# Shaping a minibinder for a TLDc domain-containing protein

The starting design is a 63-residue minibinder that lays its first helix and several strands across the strands of its target, a TLDc domain-containing protein from *Rhizophagus irregularis*. All structures and binding effects here are computed, not measured.

The target, possibly one domain of the full protein: MNNPYEFKLILRGSRYGFSPRKFHKICDYQPHTISIIKVKDSDEIFGGYNPIIWKSDHGSFGTTKDSFIFSFKNKENVEENILSRAKYEEYAICNDSNFGSAFGCYEFVLCGGDNMGAETVCYGSVGEFSKSSVEEYEVFQIMNN

The starting binder: MPRRPDTLLDRLAREDGVRILPGDSPNRIIFEVPAEFLDEVIRRSPRVTPLPDGRVRLTLEAR

Modelled complex:
């Protein structure tokens, strides 16, 4: 039995640029997206799933019980959480034109800005990375065939 | 048949044994990961099931 849904790549930073403006041009009002980054010179992958839409607001939040963030690191270091769901659903998604994919209250920002939060309040920590260390940034949308 | 450039999802599957898959709705996401990656998460989630190859499947679903 075939699964009718698939992940379609809608944004690749190395091709379209790593700017929040490019992210919002492509991703605003698109639901069910997975954002993923790859860290330079490392096995580290970080990401998040947003089941609702993105918007170019000035610091508003999307409410959802169903978002999550994640990280995958070298298997030798399995001490960190690899998956975290929002503890406070009201702040699950961060919508700000100065950032691309962002989760929580500026806690987990995958595109744009500098490192925003040292401590995650809405989500449990999945690790840290520097924006200058981003090798690749991809956003996928779940679509029905 | 033309080969698509590898995505980060392809690299995760090949290099880390981590698969992130869509479920049967836009709100259902399936993670298939080495069991050691979920030791702490397993304690918190009833939706983790073992796979024959020693990995585990975690299904996340909107409510």
């Amino acid at each position: 039995m075939n699964n009718p849904y698939e992940f379609k790549l809608i944004l690749r930073g190395s091709r379209y640029g790593f700017s929040p403006r490019k992210f919002h041009k492509i991703c605003d009002y698109q639901p069910h997206t997975i954002s993923i980054i790859k860290v330079k010179d490392s096995d580290e992958i970080f990401g998040g799933y947003n089941p609702i839409i993105w918007k170019s607001d000035h610091g508003s939040f999307g409410t959802t019980k169903d978002s999550f963030i994640f990280s995958f690191k070298n298997k030798e270091n399995v001490e960190e959480n690899i998956l975290s769901r929002a503890k406070y659903e009201e702040y699950a998604i961060c919508n700000d034109s100065n950032f691309g994919s962002a989760f929580g209250c500026y806690e987990f920002v995958l595109c744009g800005g500098d490192n925003m939060g040292a401590e995650t309040v809405c989500y449990g920590s999945v690790g840290e990375f520097s924006k200058s260390s981003v090798e690749e940034y991809e956003v996928f949308q779940i679509m029905n065939n | 048949m033309p080969r698509r450039p590898d995505t980060l999802l392809d690299r995760l599957a090949r290099e880390d044994g981590v698969r992130i898959l869509p479920g049967d709705s836009p709100n259902r996401i399936i993670f298939e990961v080495p069991a050691e990656f979920l030791d702490e998460v397993i304690r918190r989630s009833p939706r983790v099931t073992p796979l024959p190859d020693g990995r585990v499947r975690l299904t996340l679903e909107a409510r």

The binder's helix presents Leu8, Leu9 and Leu12 to a surface that includes target Ile36, Ile45 and Phe140. From the binder's strands, Ile20, Ile29, Phe31 and Leu60 cover an aromatic patch around target Phe7, Phe68, Phe70 and Phe72. Loops add hydrogen bonds.

Each round applies swaps to the best design so far and is judged against it. Residues belong to the binder unless identified as the target's.

## The helix and strand faces

Round 1 pairs L8F with R44M. Leu8 nestles among target Ile36, Ile37, Lys38, Glu136 and Glu138, while Arg44 has no lasting contact. Is the effect on affinity positive, negative or null?

Result: Strongly negative, by prediction. No reliable bound arrangement emerges. A rigid ring may not fit leucine's space, though the swaps cannot be separated.

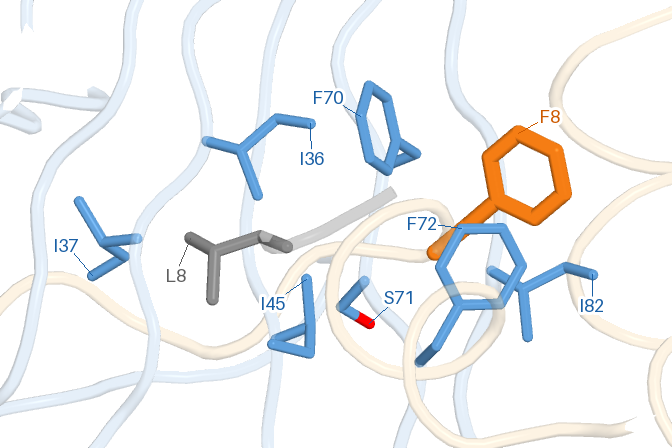
L8F overlaid on the earlier pose, with the old side chain gray, the new one orange, and target residues including Ile36, Ile45 and Phe70 blue. Throughout, dashed lines are the polar contacts of just the one model drawn; a bond that most other predictions lack is treated as absent in the text.

Round 2 tries L9E and L60W. Leu9 rests on target Phe7, Ile36 and Phe140, and Leu60 on target Phe68 and Leu83. Does binding get worse or better?

Result: Much worse, the prediction says, with no dependable placement of the binder. Burying glutamate's charge among oily groups is probably costly, and tryptophan may add crowding.

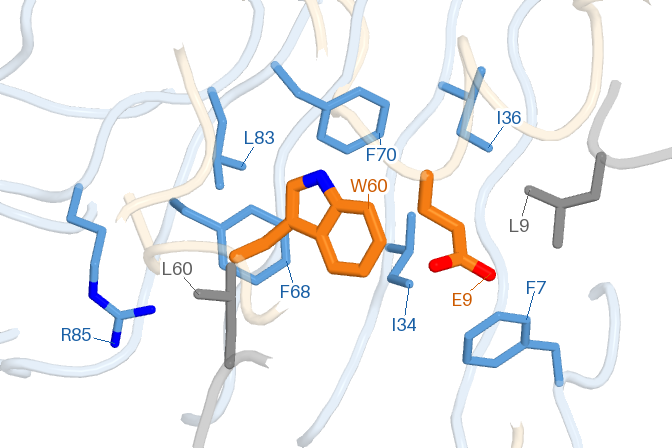
L60W and L9E overlaid on the earlier pose, near target Phe7, Ile36, Phe68 and Leu83.

Round 3 brings V33M and R47E. Val33 touches target Phe72, and Arg47 has no regular partner. Would this variant bind less well than the best design so far?

Result: No, it is predicted to bind better, and both swaps are kept. Met33 only grazes target Phe72 and Glu47 holds no contact in this model, so the contacts leave the gain unexplained.

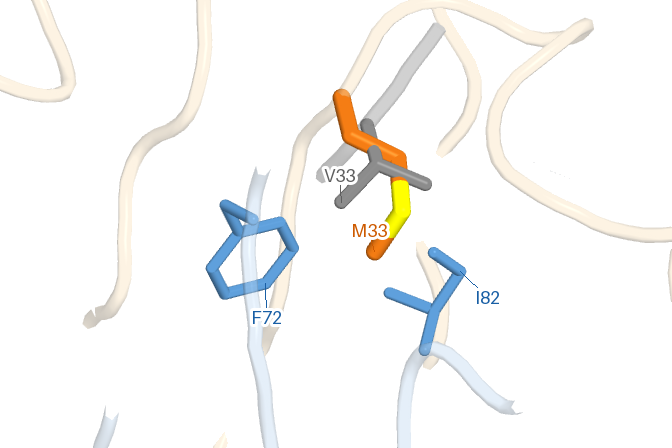
V33M beside target Phe72 and Ile82.

Round 4 combines N27S and I29L. Asn27 brushes target His32 and Tyr49, while Ile29 lies against target Phe7, Tyr49, Phe68 and Ile142. Is the effect positive, negative or null?

Result: Negative for predicted affinity. Ser27 keeps the same light contacts, and Leu29 trades target Ile142 for Ile34. Isoleucine, which branches near the backbone and favors strands, may suit this site better.

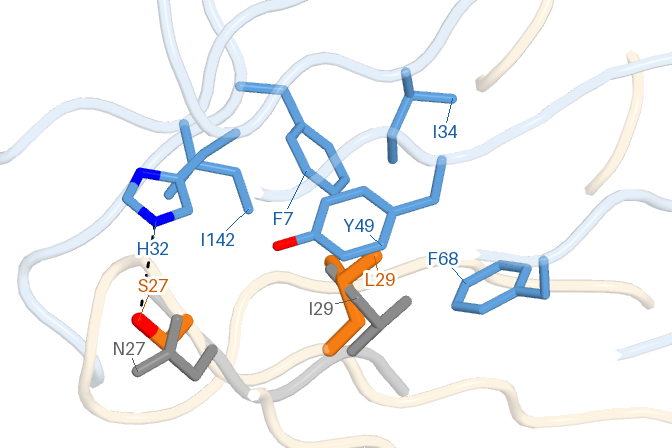
I29L and N27S among target Phe7, His32, Ile34, Tyr49 and Ile142.

Round 5 couples L8F with E61R. Leu8 occupies its niche by target Ile36 and Glu138, and Glu61 skims target Asp66 and Arg85. Does binding weaken or strengthen?

Result: It is expected to weaken greatly. Again the binder cannot be placed reliably. Two such losses with different companion swaps point toward Phe8 as the cause.

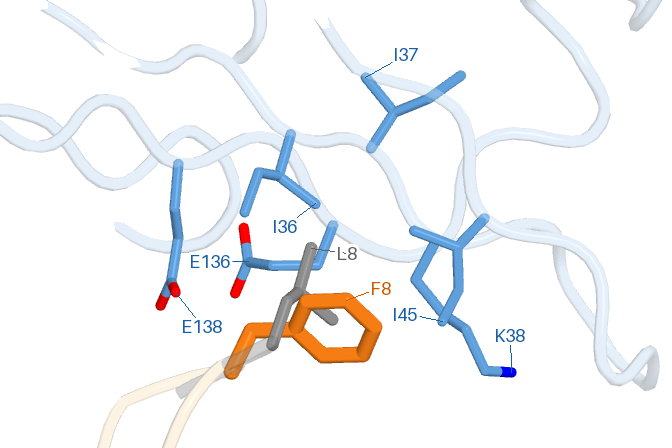
L8F among target Ile36, Lys38, Glu136 and Glu138.

## Around target Phe72

Round 6 introduces V18I and F37R. Both old residues lean on target Phe72, and Phe37 also meets target Val78. Would the variant bind less well?

Result: No, modelled binding improves, and both swaps carry forward. Ile18 stays on target Phe72, while Arg37 hydrogen-bonds to the backbone of target Lys73. Fuller coverage of the ring, the new polar contact, or both could be responsible.

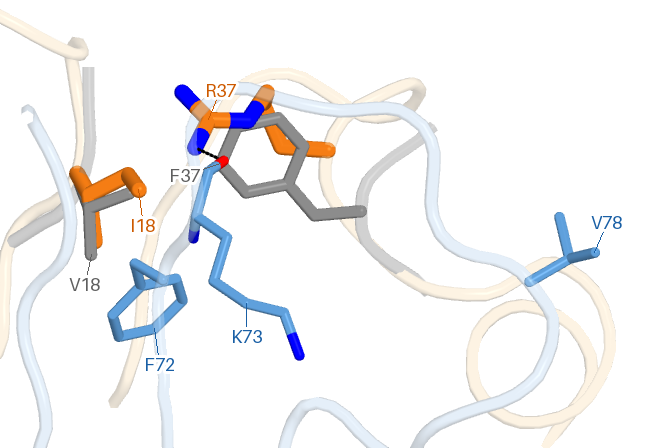
F37R and V18I with target Phe72, Lys73 and Val78.

Round 7 makes L9I and I18E. Leu9 contacts target Phe7, Ile36 and Phe140, and Ile18 covers target Phe72. Is the effect on affinity positive, negative or null?

Result: Negative, by a large predicted margin. The binder shifts, neither new residue keeps a stable contact, and Met33 loses its hold on target Phe72. A negative charge beside that ring is a plausible cause.

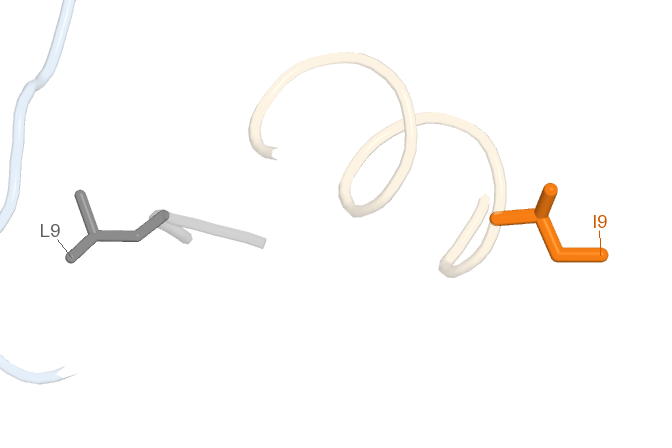
L9I, with the old binder overlaid on the new pose and no target residue near enough to draw.

Round 8 changes the same positions with L9F and I18H, again starting from Leu9 on its oily patch and Ile18 on target Phe72. Does binding get worse or better?

Result: Far worse, as computed. Phe9 keeps leucine's partners and adds target Ile34, while His18 and Ile20 both meet target Phe72. These contacts do not explain the loss, though the larger ring may fit awkwardly or histidine may be too polar.

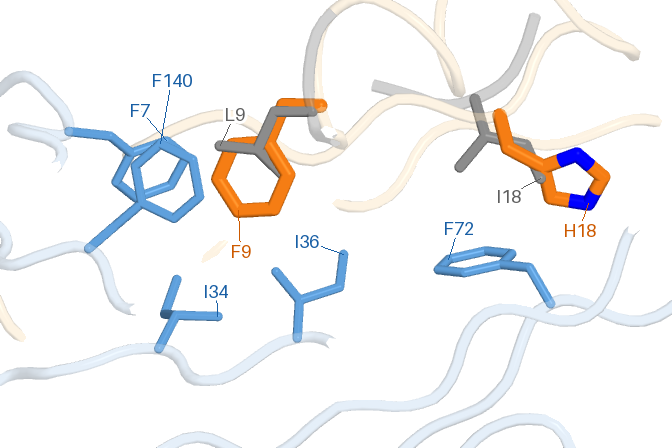
L9F and I18H against target Phe7, Ile34, Ile36, Phe72 and Phe140.

## The binder's loops

Round 9 tests N27S and R37F. In the current model, Asn27 hydrogen-bonds to target His32 and Tyr49, and Arg37 to the backbone of target Lys73. Would this variant bind less well?

Result: Yes, predicted binding falls. Ser27 makes only glancing contact, and Phe37 settles against target Lys75. The lost hydrogen bonds may matter, but neither swap is tested alone.

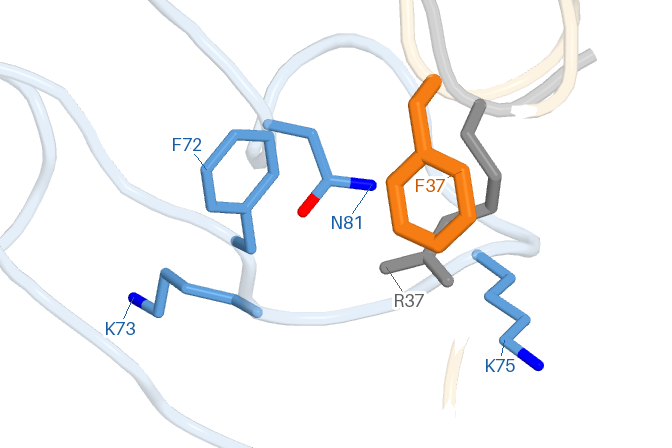
R37F near target Phe72, Lys73, Lys75 and Asn81.

Round 10 pairs I18K with D39M. Ile18 sits on target Phe72, and Asp39 just reaches target Ile82. Is the effect positive, negative or null?

Result: Strongly negative for computed affinity. Yet Lys18 retains target Phe72, forms a salt bridge with target Glu79 and hydrogen-bonds to target Asn81, while Met39 meets target Asn81 and Ile82. These gains may not repay placing a charge at a hydrophobic site. Arg44 also approaches target Arg85, possibly adding repulsion.

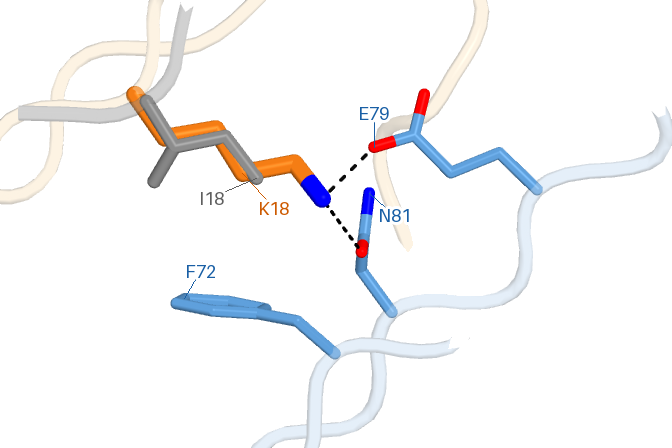
I18K with target Phe72, Glu79 and Asn81.

Round 11 tries N27T and R28K. Asn27 hydrogen-bonds to target His32 and Tyr49, whereas Arg28 has no consistent contact. Does binding get worse or better?

Result: Better, according to the prediction, and both swaps stay. Thr27 only brushes those two residues, and Lys28 gains no partner. The contacts offer no explanation, but they suggest that asparagine's hydrogen bonds are dispensable.

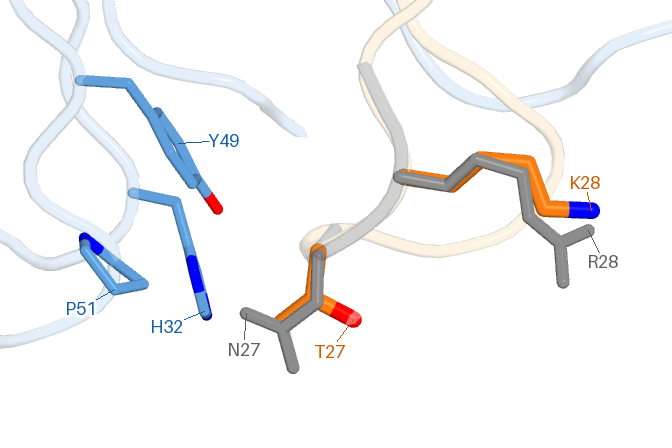
N27T and R28K near target His32, Tyr49 and Pro51.

Round 12 brings L38N and E61S. Leu38 presses against target Ile82, and Glu61 lightly meets target Asp66 and Arg85. Would the variant bind less well?

Result: Yes, it is expected to. Ser61 gains a backbone hydrogen bond to target Arg85, but Asn38 disengages. Also lost are Met33's contact with target Phe72, Arg63's packing against target Lys65, and a salt bridge that Glu47 by now makes with target Arg85. Those losses probably outweigh the new bond.

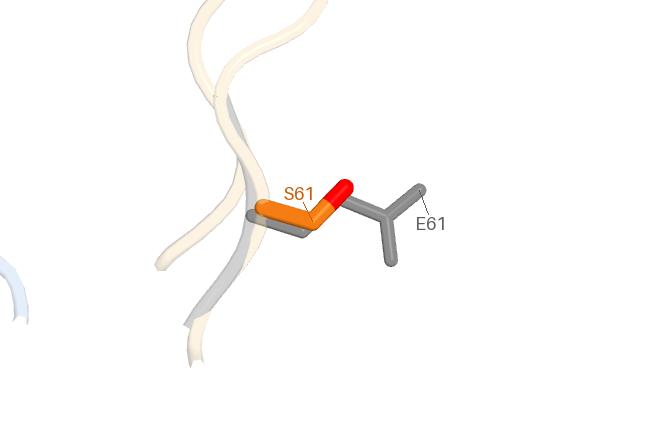
E61S, with no target residue close enough to appear.

## Along the target's strands

Round 13 combines D6P and L9I. Asp6 makes a backbone hydrogen bond to target Arg12, and Leu9 lies on target Phe7, Ile36 and Phe140. Is the effect on affinity positive, negative or null?

Result: Roughly null in the prediction, so neither swap is adopted. Both new residues preserve those contacts, and Pro5 adds a backbone bond to target Arg12. Ile9 looks tolerable, which implicates Glu18 in round 7.

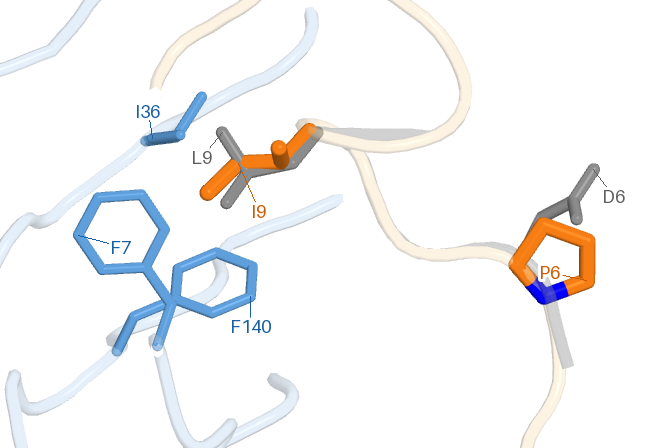
L9I and D6P, shown with target Phe7, Ile36 and Phe140.

Round 14 makes I29L and F31M. Ile29 touches target Phe7, Ile34, Tyr49, Phe68 and Ile142, and Phe31 touches target Phe68, Phe70, Phe72 and Leu83. Does binding weaken or strengthen?

Result: It weakens, as modelled. Leu29 loses target Ile34 and Ile142, and Met31 loses target Phe72, although Ile20 picks up target Ile34. Both replacements are hydrophobic, so shape appears to matter as well as oiliness.

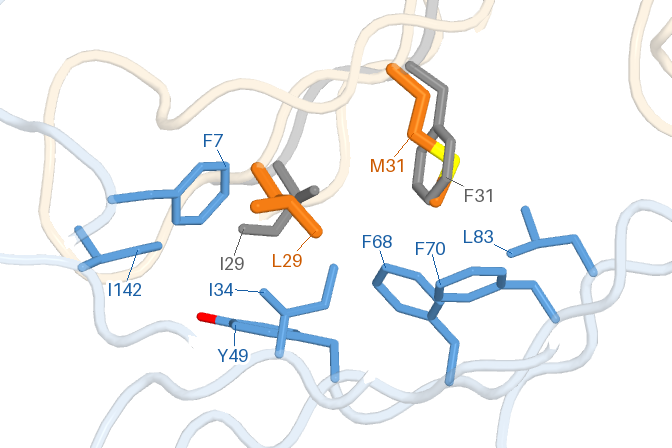
I29L and F31M among target Phe7, Ile34, Phe68, Phe70 and Ile142.

Round 15 tests L8R and A62K. Leu8 is tucked against target Ile36, Lys38 and their neighbors, while Ala62 grazes target Asp66. Would this variant bind less well?

Result: Yes, far less well by prediction, and no trustworthy complex emerges. Despite the target's nearby glutamates, arginine is probably too long and polar for this niche, though Lys62 may contribute.

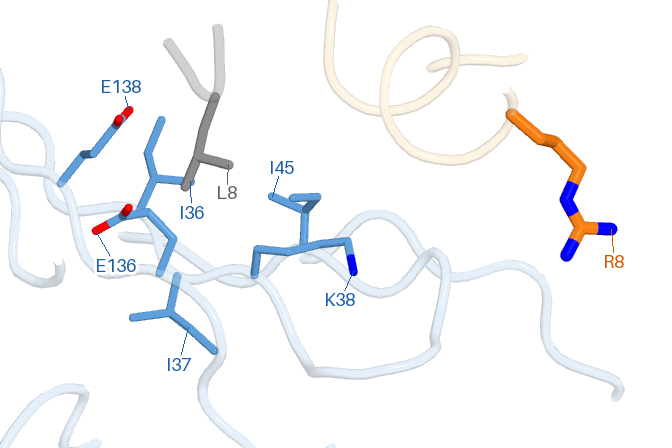
L8R overlaid on the earlier pose, among target Ile36, Lys38, Glu136 and Glu138.

Round 16 pairs L9A with T27N. Leu9 spans target Phe7, Ile36 and Phe140, and Thr27 skims target His32 and Tyr49. Is the effect positive, negative or null?

Result: Sharply negative for predicted binding. Ala9 scarcely reaches target Glu138 and Phe140, while Asn27 regains a hydrogen bond to target Tyr49. Alanine likely leaves a gap, and undoing part of round 11 may also cost something.

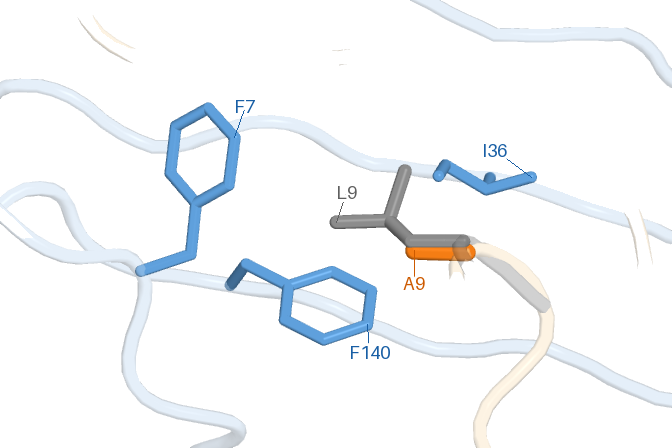
L9A facing target Phe7, Ile36 and Phe140.

Round 17 introduces L12E and L21F. Leu12 rests against target Ile45 and Phe72, and Leu21 has faint contact with target Phe7. Does binding get worse or better?

Result: Much worse, as computed. Glu12 leaves target Phe72 and only brushes target Ile45, while Phe21 remains peripheral. Replacing hydrophobic packing with a charge is the likelier cause.

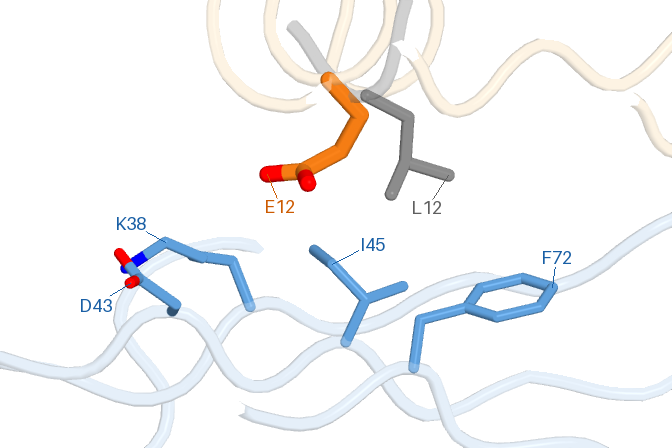
L12E near target Lys38, Asp43, Ile45 and Phe72.

## The fourth strand and the charged rim

Round 18 tries P5E and L60F. Pro5 just reaches target Arg12, and Leu60 sits on target Phe68 and Leu83. Would the variant bind less well?

Result: Yes, modelled binding declines. Glu5 forms salt bridges with target Arg12 and Arg15, and Phe60 adds target Arg85. However, Leu38 leaves target Ile82 and Arg63 leaves target Lys65. The ring may disturb nearby packing, and exposed salt bridges often return little because water competes for the charges.

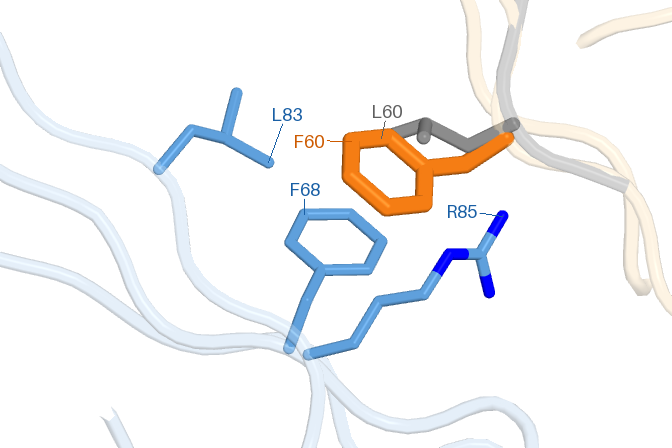
L60F against target Phe68, Leu83 and Arg85.

Round 19 combines R11W and L60V. Arg11 forms a salt bridge with target Glu135 but lies against the like-charged target Lys38. Leu60 still touches target Phe68 and Leu83. Is the effect on affinity positive, negative or null?

Result: About null, by prediction, and the swaps are not kept. Trp11 contacts target Lys38, Asp43 and Ile45, shedding both the repulsion and the salt bridge. Val60 loses target Leu83, while Glu61 gains a backbone hydrogen bond to target Arg85. The gains and losses may cancel.

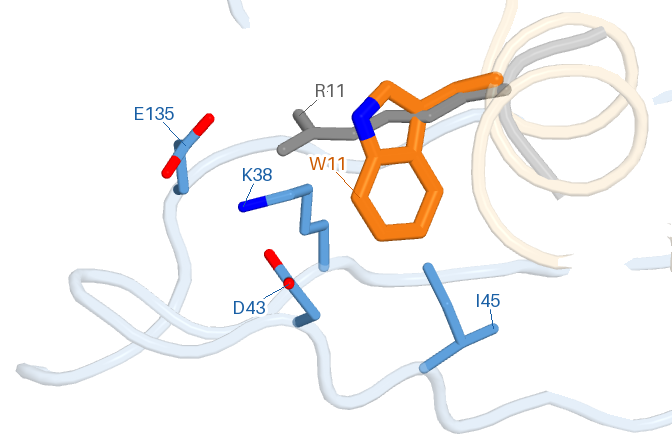
R11W with target Lys38, Asp43, Ile45 and Glu135.

## What the target wants from a binder

The overall best design comes from round 11 and is predicted to bind far better than the start. It carries V18I, N27T, R28K, V33M, F37R and R47E.

Its sequence: MPRRPDTLLDRLAREDGIRILPGDSPTKIIFEMPAERLDEVIRRSPEVTPLPDGRVRLTLEAR

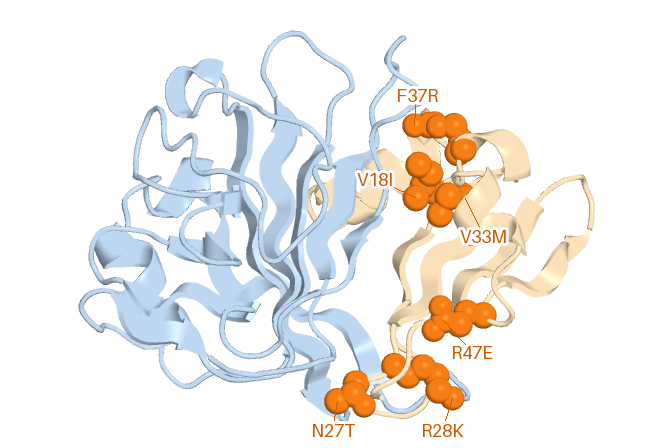
The final complex, with the target pale blue, the binder pale orange, and side chains that differ from the start as orange spheres.

The predictions favor a well-fitted hydrophobic helix face: Leu8 beside target Ile36 and Glu138, leucine or isoleucine at position 9 against target Phe7 and Phe140, and Leu12 on target Ile45 and Phe72. On the strands, they favor keeping Ile29 and Phe31 together over the aromatic patch, with a modest aliphatic side chain at position 60. Ile20 and Pro22 also form part of this surface, but are never varied.

Target Phe72 appears to prefer nonpolar company, supplied in part by Ile18 and Met33, while Leu38 covers target Ile82. At the edges, the favored design has polar Thr27 and Arg37, and Glu47 pairs with target Arg85. The retained swaps arrive in pairs, so none earns individual credit.

The predictions disfavor variants with larger side chains at position 8, aromatic rings at 9 or 60, alanine at 9, or charged or polar groups at 9, 12 and 18. Extra salt bridges and hydrogen bonds do not rescue the variants that gain them while disturbing hydrophobic sites, so the fit of the nonpolar surface appears to come first.